# Side-chain swaps in a minibinder against a Bradyrhizobium HEPN domain protein

The target is the RiboL-PSP-HEPN domain-containing protein from Bradyrhizobium.

Target sequence: MLEEHEASQQEKMFEEAHRRATERIKAYEECIITVLKGHLAAEQALNYLLTAGKRRKRGRKFAGKMYVARGLFVEEMTKELWKLLEVGNDLRNSIAHGDKQGTIDNRIIELRKAFIDANTPEQKKHIEAMSEPQMITMAFSQCSSHITVAADRIERAS

Starting binder sequence: GDEEIRKKYQGMNLEELIIMMFALFDENHQLMLQGNTEEAKKVTRKIKIILPVARARRKEYDAQQ

Here is the predicted structure of the unmutated complex.
């Protein structure tokens, strides 16, 4: 009777440890997927802008595309929004290079700060309340949306 | 049309505009990832309209500080 109770408690401990490890893996995977999806959407927006702006010599890397796109001086993108996109690219690169978790965590903190800096003081409380996946998605989404509005404006003007 | 959409946004306070903008950004992002270009263009049109409205409301808010 006591041995069965002890074995049952040990089994619960092992199952809880397994559940926690599974949840940590899922949270890490969600972070990776969120950054990759955001980065992909932003690159698609950059490609649209560069095509609309008739930039034949575009870089093949994300940073090169940003450099060429900044040369269009679209009003829809502030210096703070370009900085936000740059920090997002740095975060994606850290993940792709297999940087330490502490480095990736710091880049997520930097992303939230850049996101706040690109927005109004009234928006700060909303950004601070976001989960990390929500904040990452919205940071890339804001940049992508401003870029696509600029690209659409240029395309329709030509 | 665009004027009806603009009037709707002009009736919103700054906080309502912020919430609406973030919702539009998210919708555009999801549609772009799905490859749904036609729906994404409709959301882009709404974003084009809301951005100047929010900018103007932000200037009013800043002037009161």
């Amino acid at each position: 009777m006591l041995e069965e109770h002890e074995a049952s408690q040990q089994e619960k401990m092992f199952e809880e440890a397994h559940r926690r490890a599974t949840e940590r893996i899922k949270a890490y995977e969600e972070c990776i997927i969120t950054v990759l999806k955001g980065h992909l959407a932003a690159e698609q927006a950059l490609n649209y802008l560069l095509t609309a702006g008739k930039r034949r010599k575009r870089g093949r890397k994300f940073a090169g595309k940003m450099y060429v796109a900044r040369g269009l001086f679209v009003e829809e993108m502030t210096k703070e929004l370009w900085k936000l996109l740059e920090v997002g690219n740095d975060l994606r690169n850290s993940i792709a290079h297999g940087d330490k978790q502490g480095t990736i965590d710091n880049r997520i903190i930097e992303l939230r700060k850049a996101f706040i800096d690109a927005n109004t003081p009234e928006q700060k409380k909303h950004i601070e309340a976001m989960s990390e996946p929500q904040m990452i998605t919205m940071a890339f989404s804001q940049c992508s949306s401003h870029i696509t509005v600029a690209a659409d404006r240029i395309e329709r003007a030509s | 049309g665009d004027e009806e959409i603009r009037k709707k946004y002009q009736g919103m306070n700054l906080e309502e505009l912020i919430i609406m903008m973030f919702a539009l950004f998210d919708e555009n992002h999801q549609l772009m990832l799905q490859g749904n270009t036609e729906e994404a263009k409709k959301v882009t049109r709404k974003i084009k309209i809301i951005l100047p409205v929010a900018r103007a409301r932000r200037k009013e808010y800043d002037a009161q500080q």

Every structure and binding outcome described here comes from computational prediction, and none has been measured.

## Helix 3 near target V149

Round 1 swaps K to E at position 48, in binder helix 3, where the lysine rests against target V149. The result is a large predicted gain, and E48 is carried forward. The glutamate keeps the V149 contact and forms a salt bridge with target R156. Elsewhere, binder K41 pairs with target E155, and binder E15 and F22 make new interactions with target H126. The likely reason for the gain is that a negative charge suits the neighboring arginine better than a positive one.

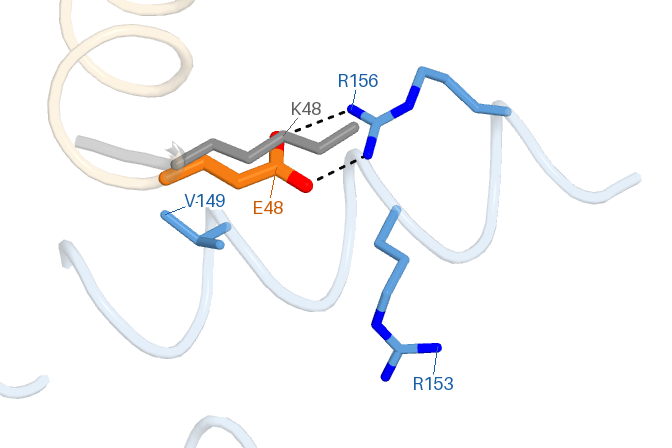
K to E at position 48, with the old side chain in gray, the new one in orange, and target V149, R153 and R156 in blue. In every panel, a dashed line is a polar contact in that particular model; the description keeps to bonds found in a majority of the models.

## The face of helix 2

Round 2 tries I to Y at position 18, where the isoleucine lies against target E122, Q123 and H126. Predicted affinity is far lower than for the best design so far. The tyrosine touches target T120 and Q123 instead, while binder L14 loses target E122 and binder M32 loses target A41 and A45. The ring may be too bulky here, shifting how the helix sits.

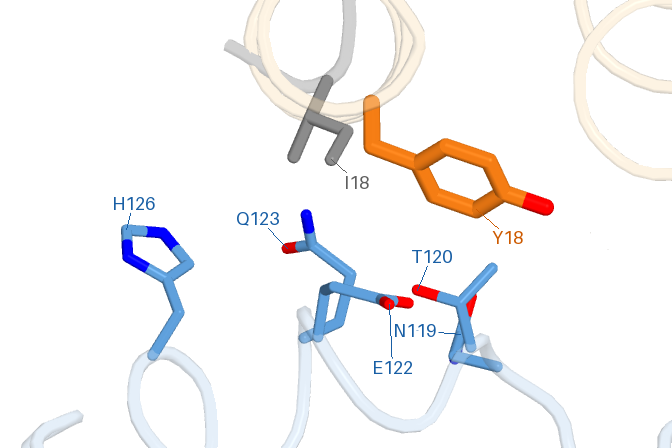
I to Y at position 18, beside target T120, E122, Q123 and H126.

In round 3 the swap is H to K at position 29, whose histidine contacts target T137 and S141. It is predicted to impair binding severely. The lysine keeps S141 but trades T137 for target A41, and binder F22 and F25 lose target H126 and M138, respectively. A flexible, charged chain is probably a poor substitute for a compact ring among these small residues.

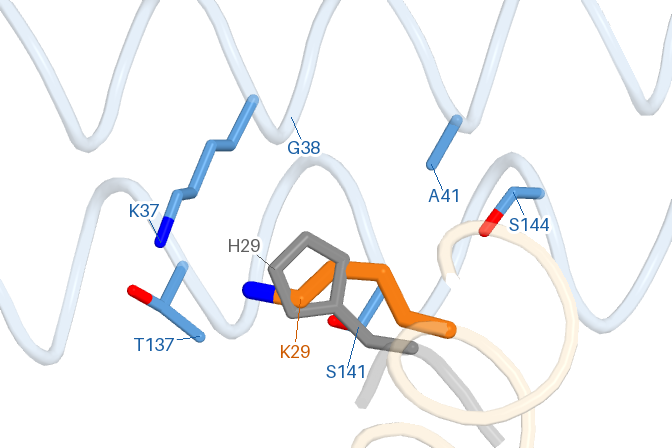
H to K at position 29, with target K37, A41, T137 and S141.

Round 4 swaps D to W at position 26, where the aspartate only grazes target T137 and M138. Predicted affinity is about the same, so D26 stays. The tryptophan makes fuller contact with both residues, and binder T44 picks up target D152. Covering more surface at this spot apparently adds little.

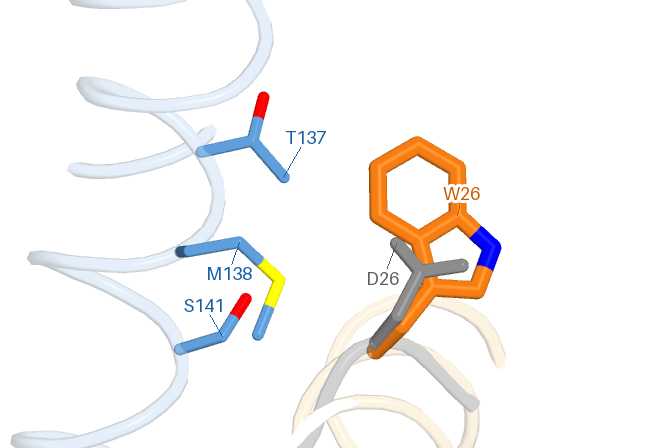
D to W at position 26, near target T137, M138 and S141.

Round 5 returns to the histidine beside target T137 and S141, with H to D at position 29. A large predicted loss follows. Like the lysine, the aspartate touches target A41 and S141 and gives up T137. Binder F22 and F25 lose the same contacts as in round 3, and binder N28 loses its hydrogen bond to target S145. Since both charges fare badly, the sign of the charge is unlikely to be the explanation.

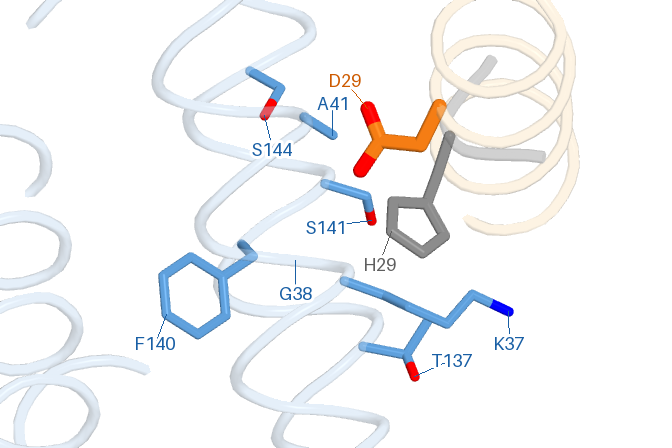
H to D at position 29, with target A41, T137, F140 and S141.

Round 6 makes the swap M to I at position 32, where the methionine reaches target A41, A45, S144 and T148. This is predicted to improve binding, and I32 joins E48 in the best design so far. The isoleucine settles against target A41 and Q44, and neighboring binder L33 gains target L40. Although it reaches less of the target, the branched side chain may fit more snugly and give up less flexibility on binding.

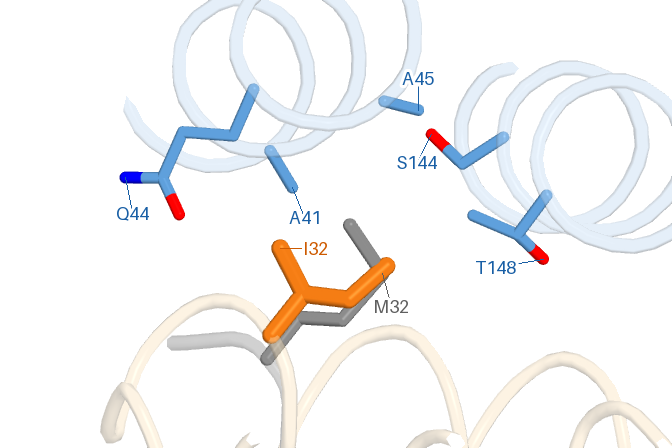
M to I at position 32, among target A41, Q44, A45, S144 and T148.

Round 7 tests H to F at position 29, replacing the ring that touches target T137 and S141 with a nonpolar one. Predicted affinity falls sharply, and H29 stays. The phenylalanine keeps both contacts and adds target K37, G38 and A41, while binder I19 loses target H126. With lysine, aspartate and phenylalanine all disfavored, the site seems to prefer histidine's combination of modest size, ring shape and polarity.

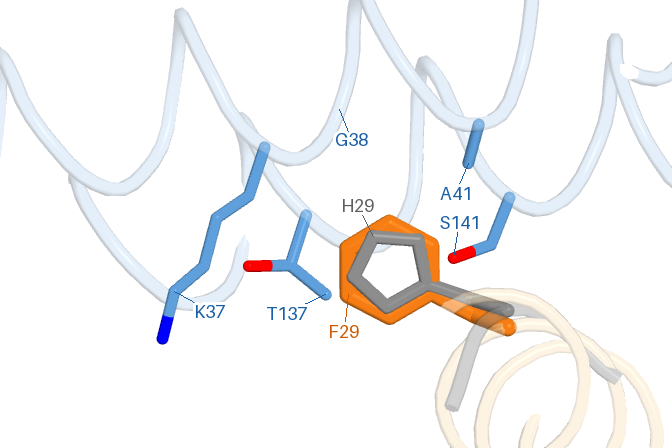
H to F at position 29, with target K37, G38, A41, T137 and S141.

## Along the target helix from M138 to R156

Round 8 swaps T to R at position 44. The threonine, in binder helix 3, hydrogen-bonds to target T148 and also touches target V149 and D152. Predicted binding is essentially unchanged, so T44 is kept. The arginine contacts the same residues and forms a salt bridge with D152, but the hydrogen bond goes, as do the contacts of binder H29 with target T137 and binder I47 with target S145. These changes may simply cancel.

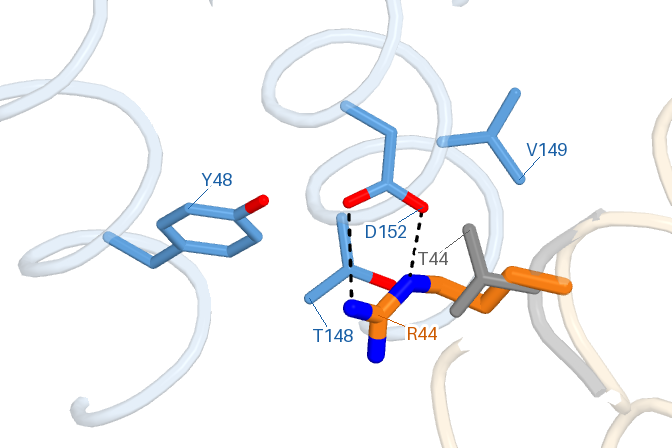
T to R at position 44, beside target Y48, T148, V149 and D152.

In round 9 the swap is F to W at position 25, where the phenylalanine lies across target M138, S141, Q142 and S145. There is no clear predicted gain or loss, and F25 remains. The tryptophan exchanges M138 for target F115 and keeps the rest, while binder I19, I47 and Y61 lose contacts. The site appears to accept a larger aromatic ring without rewarding it.

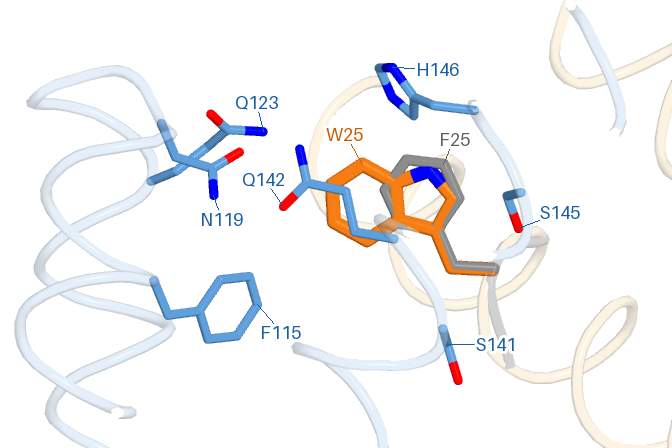
F to W at position 25, with target F115, S141, Q142 and S145.

Round 10 tries E to Q at position 48, where the glutamate touches target V149 and pairs with target R156. Predicted affinity is much lower. The glutamine still touches V149 but cannot form the salt bridge, and binder I19 loses target H126. Because glutamine is nearly the same shape as glutamate, this suggests that the negative charge itself matters, and that round 1 does more than remove an unfavorable lysine.

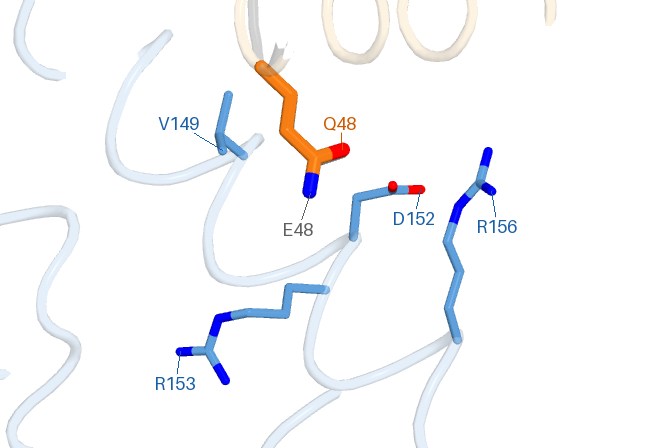
E to Q at position 48, near target V149, D152, R153 and R156.

Round 11 swaps K to F at position 41, whose lysine forms a salt bridge with target E155. The swap is predicted to impair binding greatly. The phenylalanine leans on target D152, the pairing with E155 disappears, and binder I47 loses target S145. A nonpolar ring probably has little to offer this acidic patch.

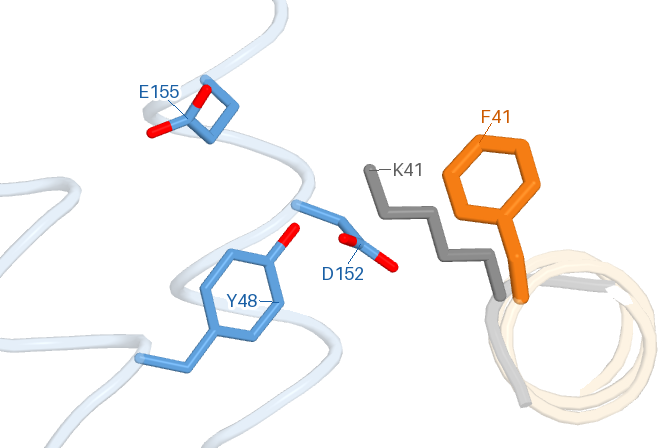
K to F at position 41, with target Y48, D152 and E155.

Round 12 replaces the same partner of target E155 with a small side chain, K to A at position 41. This also brings a large predicted loss, so K41 stays. The alanine makes no lasting contact with the target, although binder F22 gains target I127. Since bulky and small replacements both do poorly, the missing salt bridge is the likeliest common cause.

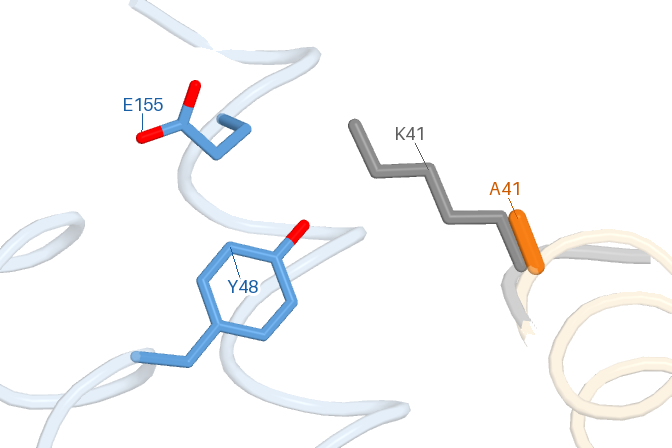
K to A at position 41, with target Y48 and E155.

## Helix 2 at target A41 and Q44

Round 13 tests I to T at position 32, where the isoleucine sits against target A41 and Q44. Predicted affinity is lower, and I32 is retained. The threonine reaches only A41, binder L33 loses target L40, and binder N28 loses a hydrogen bond to target T148. Threonine is branched like isoleucine but smaller and more polar, so branching alone seems insufficient without the nonpolar bulk.

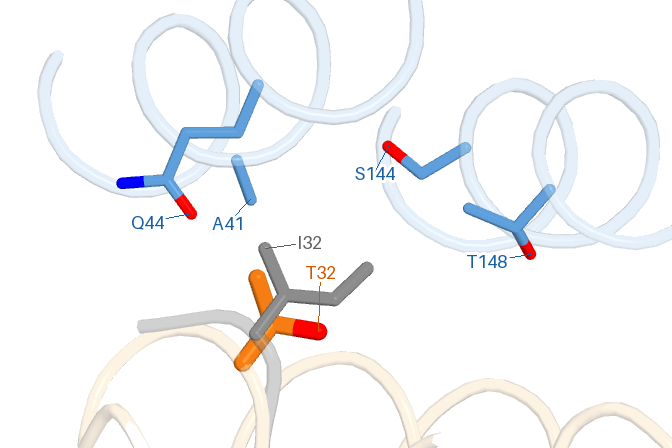
I to T at position 32, among target A41, Q44, S144 and T148.

## Around target T120, H126 and H146

Round 14 swaps R to Q at position 58, in binder helix 3. The arginine touches T120, in a target loop, and forms a salt bridge with target E122. The outcome is a predicted gain, and Q58 enters the best design so far. The glutamine stays against T120 and hydrogen-bonds to both T120 and E122. Its shorter amide side chain may fit this spot well enough to outweigh the lost charge pair.

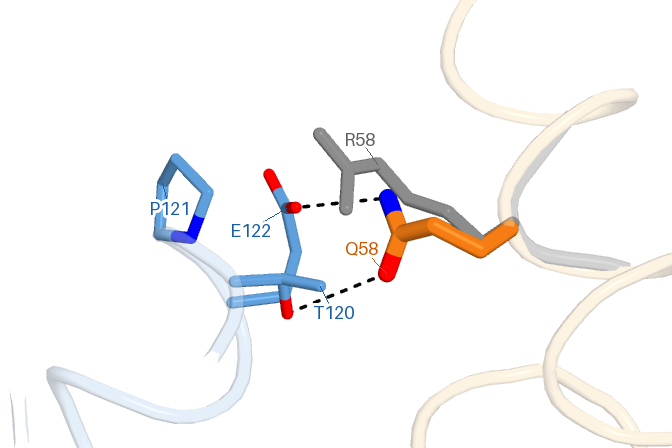
R to Q at position 58, beside target T120, P121 and E122.

Round 15 tries E to T at position 15, in binder helix 2, where the glutamate hydrogen-bonds to target H126. Predicted affinity holds about level, and the swap is not adopted. The threonine only brushes H126, which suggests that this hydrogen bond contributes little.

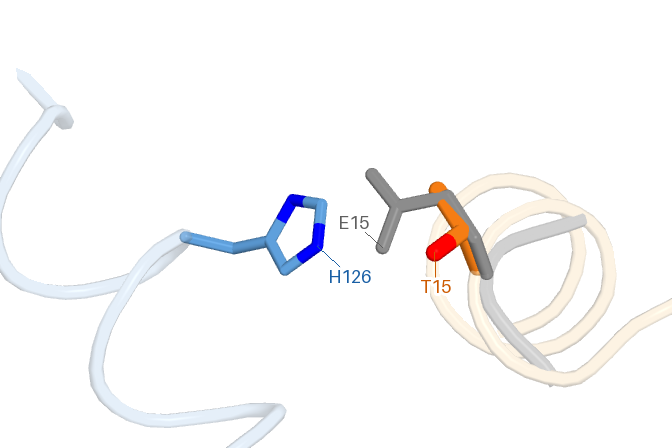
E to T at position 15, next to target H126.

In round 16 the swap is L to Y at position 51, where the leucine in binder helix 3 rests on target H146. Predicted binding is much the same, so L51 stays. The tyrosine keeps that contact and adds a hydrogen bond to H146. The new bond may only repay the cost of taking both polar groups away from water.

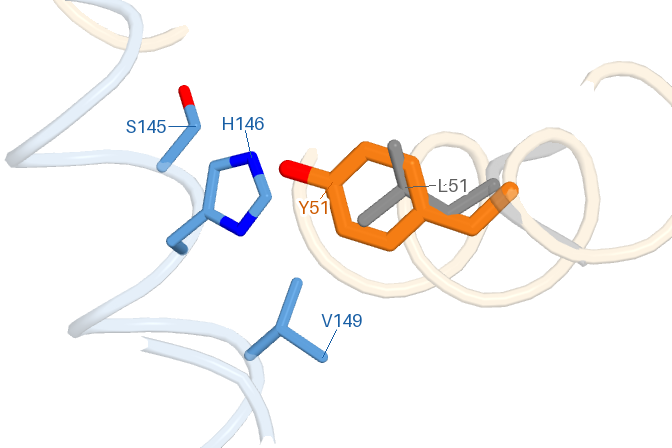
L to Y at position 51, with target S145, H146 and V149.

## The whole interface

The best design overall comes from round 14 and combines K to E at position 48, M to I at position 32 and R to Q at position 58. Its predicted affinity is far higher than that of the starting design, and its interface is modelled with confidence.

Final binder sequence: GDEEIRKKYQGMNLEELIIMMFALFDENHQLILQGNTEEAKKVTRKIEIILPVARARQKEYDAQQ

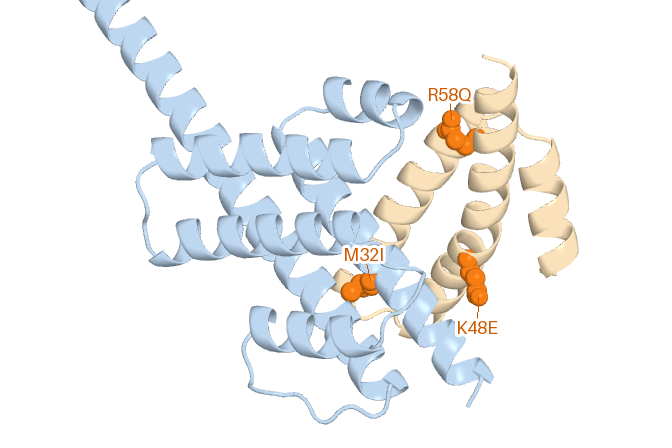
The final complex, with the target in pale blue, the binder in pale orange and the side chains that differ from the start as orange spheres.

The predictions favor a binder whose helix 3 complements two adjacent target charges, with glutamate at position 48 for target R156 and lysine at position 41 for target E155. At position 58 they favor glutamine over arginine beside target T120 and E122. On helix 2 they favor isoleucine at positions 18 and 32 and histidine at position 29, with either phenylalanine or tryptophan at position 25. Binder F22 covers a largely nonpolar patch that includes target F115, I127, M130 and M138, and binder N28 hydrogen-bonds to target S145 and T148, though no swap tests either position.

The predictions argue against removing the charge at binder position 41 or 48, putting a tyrosine at 18, shrinking 32 to a threonine, or replacing H29 with a charged side chain or a nonpolar ring. Extra contact at position 26, a new salt bridge at 44 and a new hydrogen bond at 51 bring no predicted gain, and position 15 tolerates the loss of its hydrogen bond.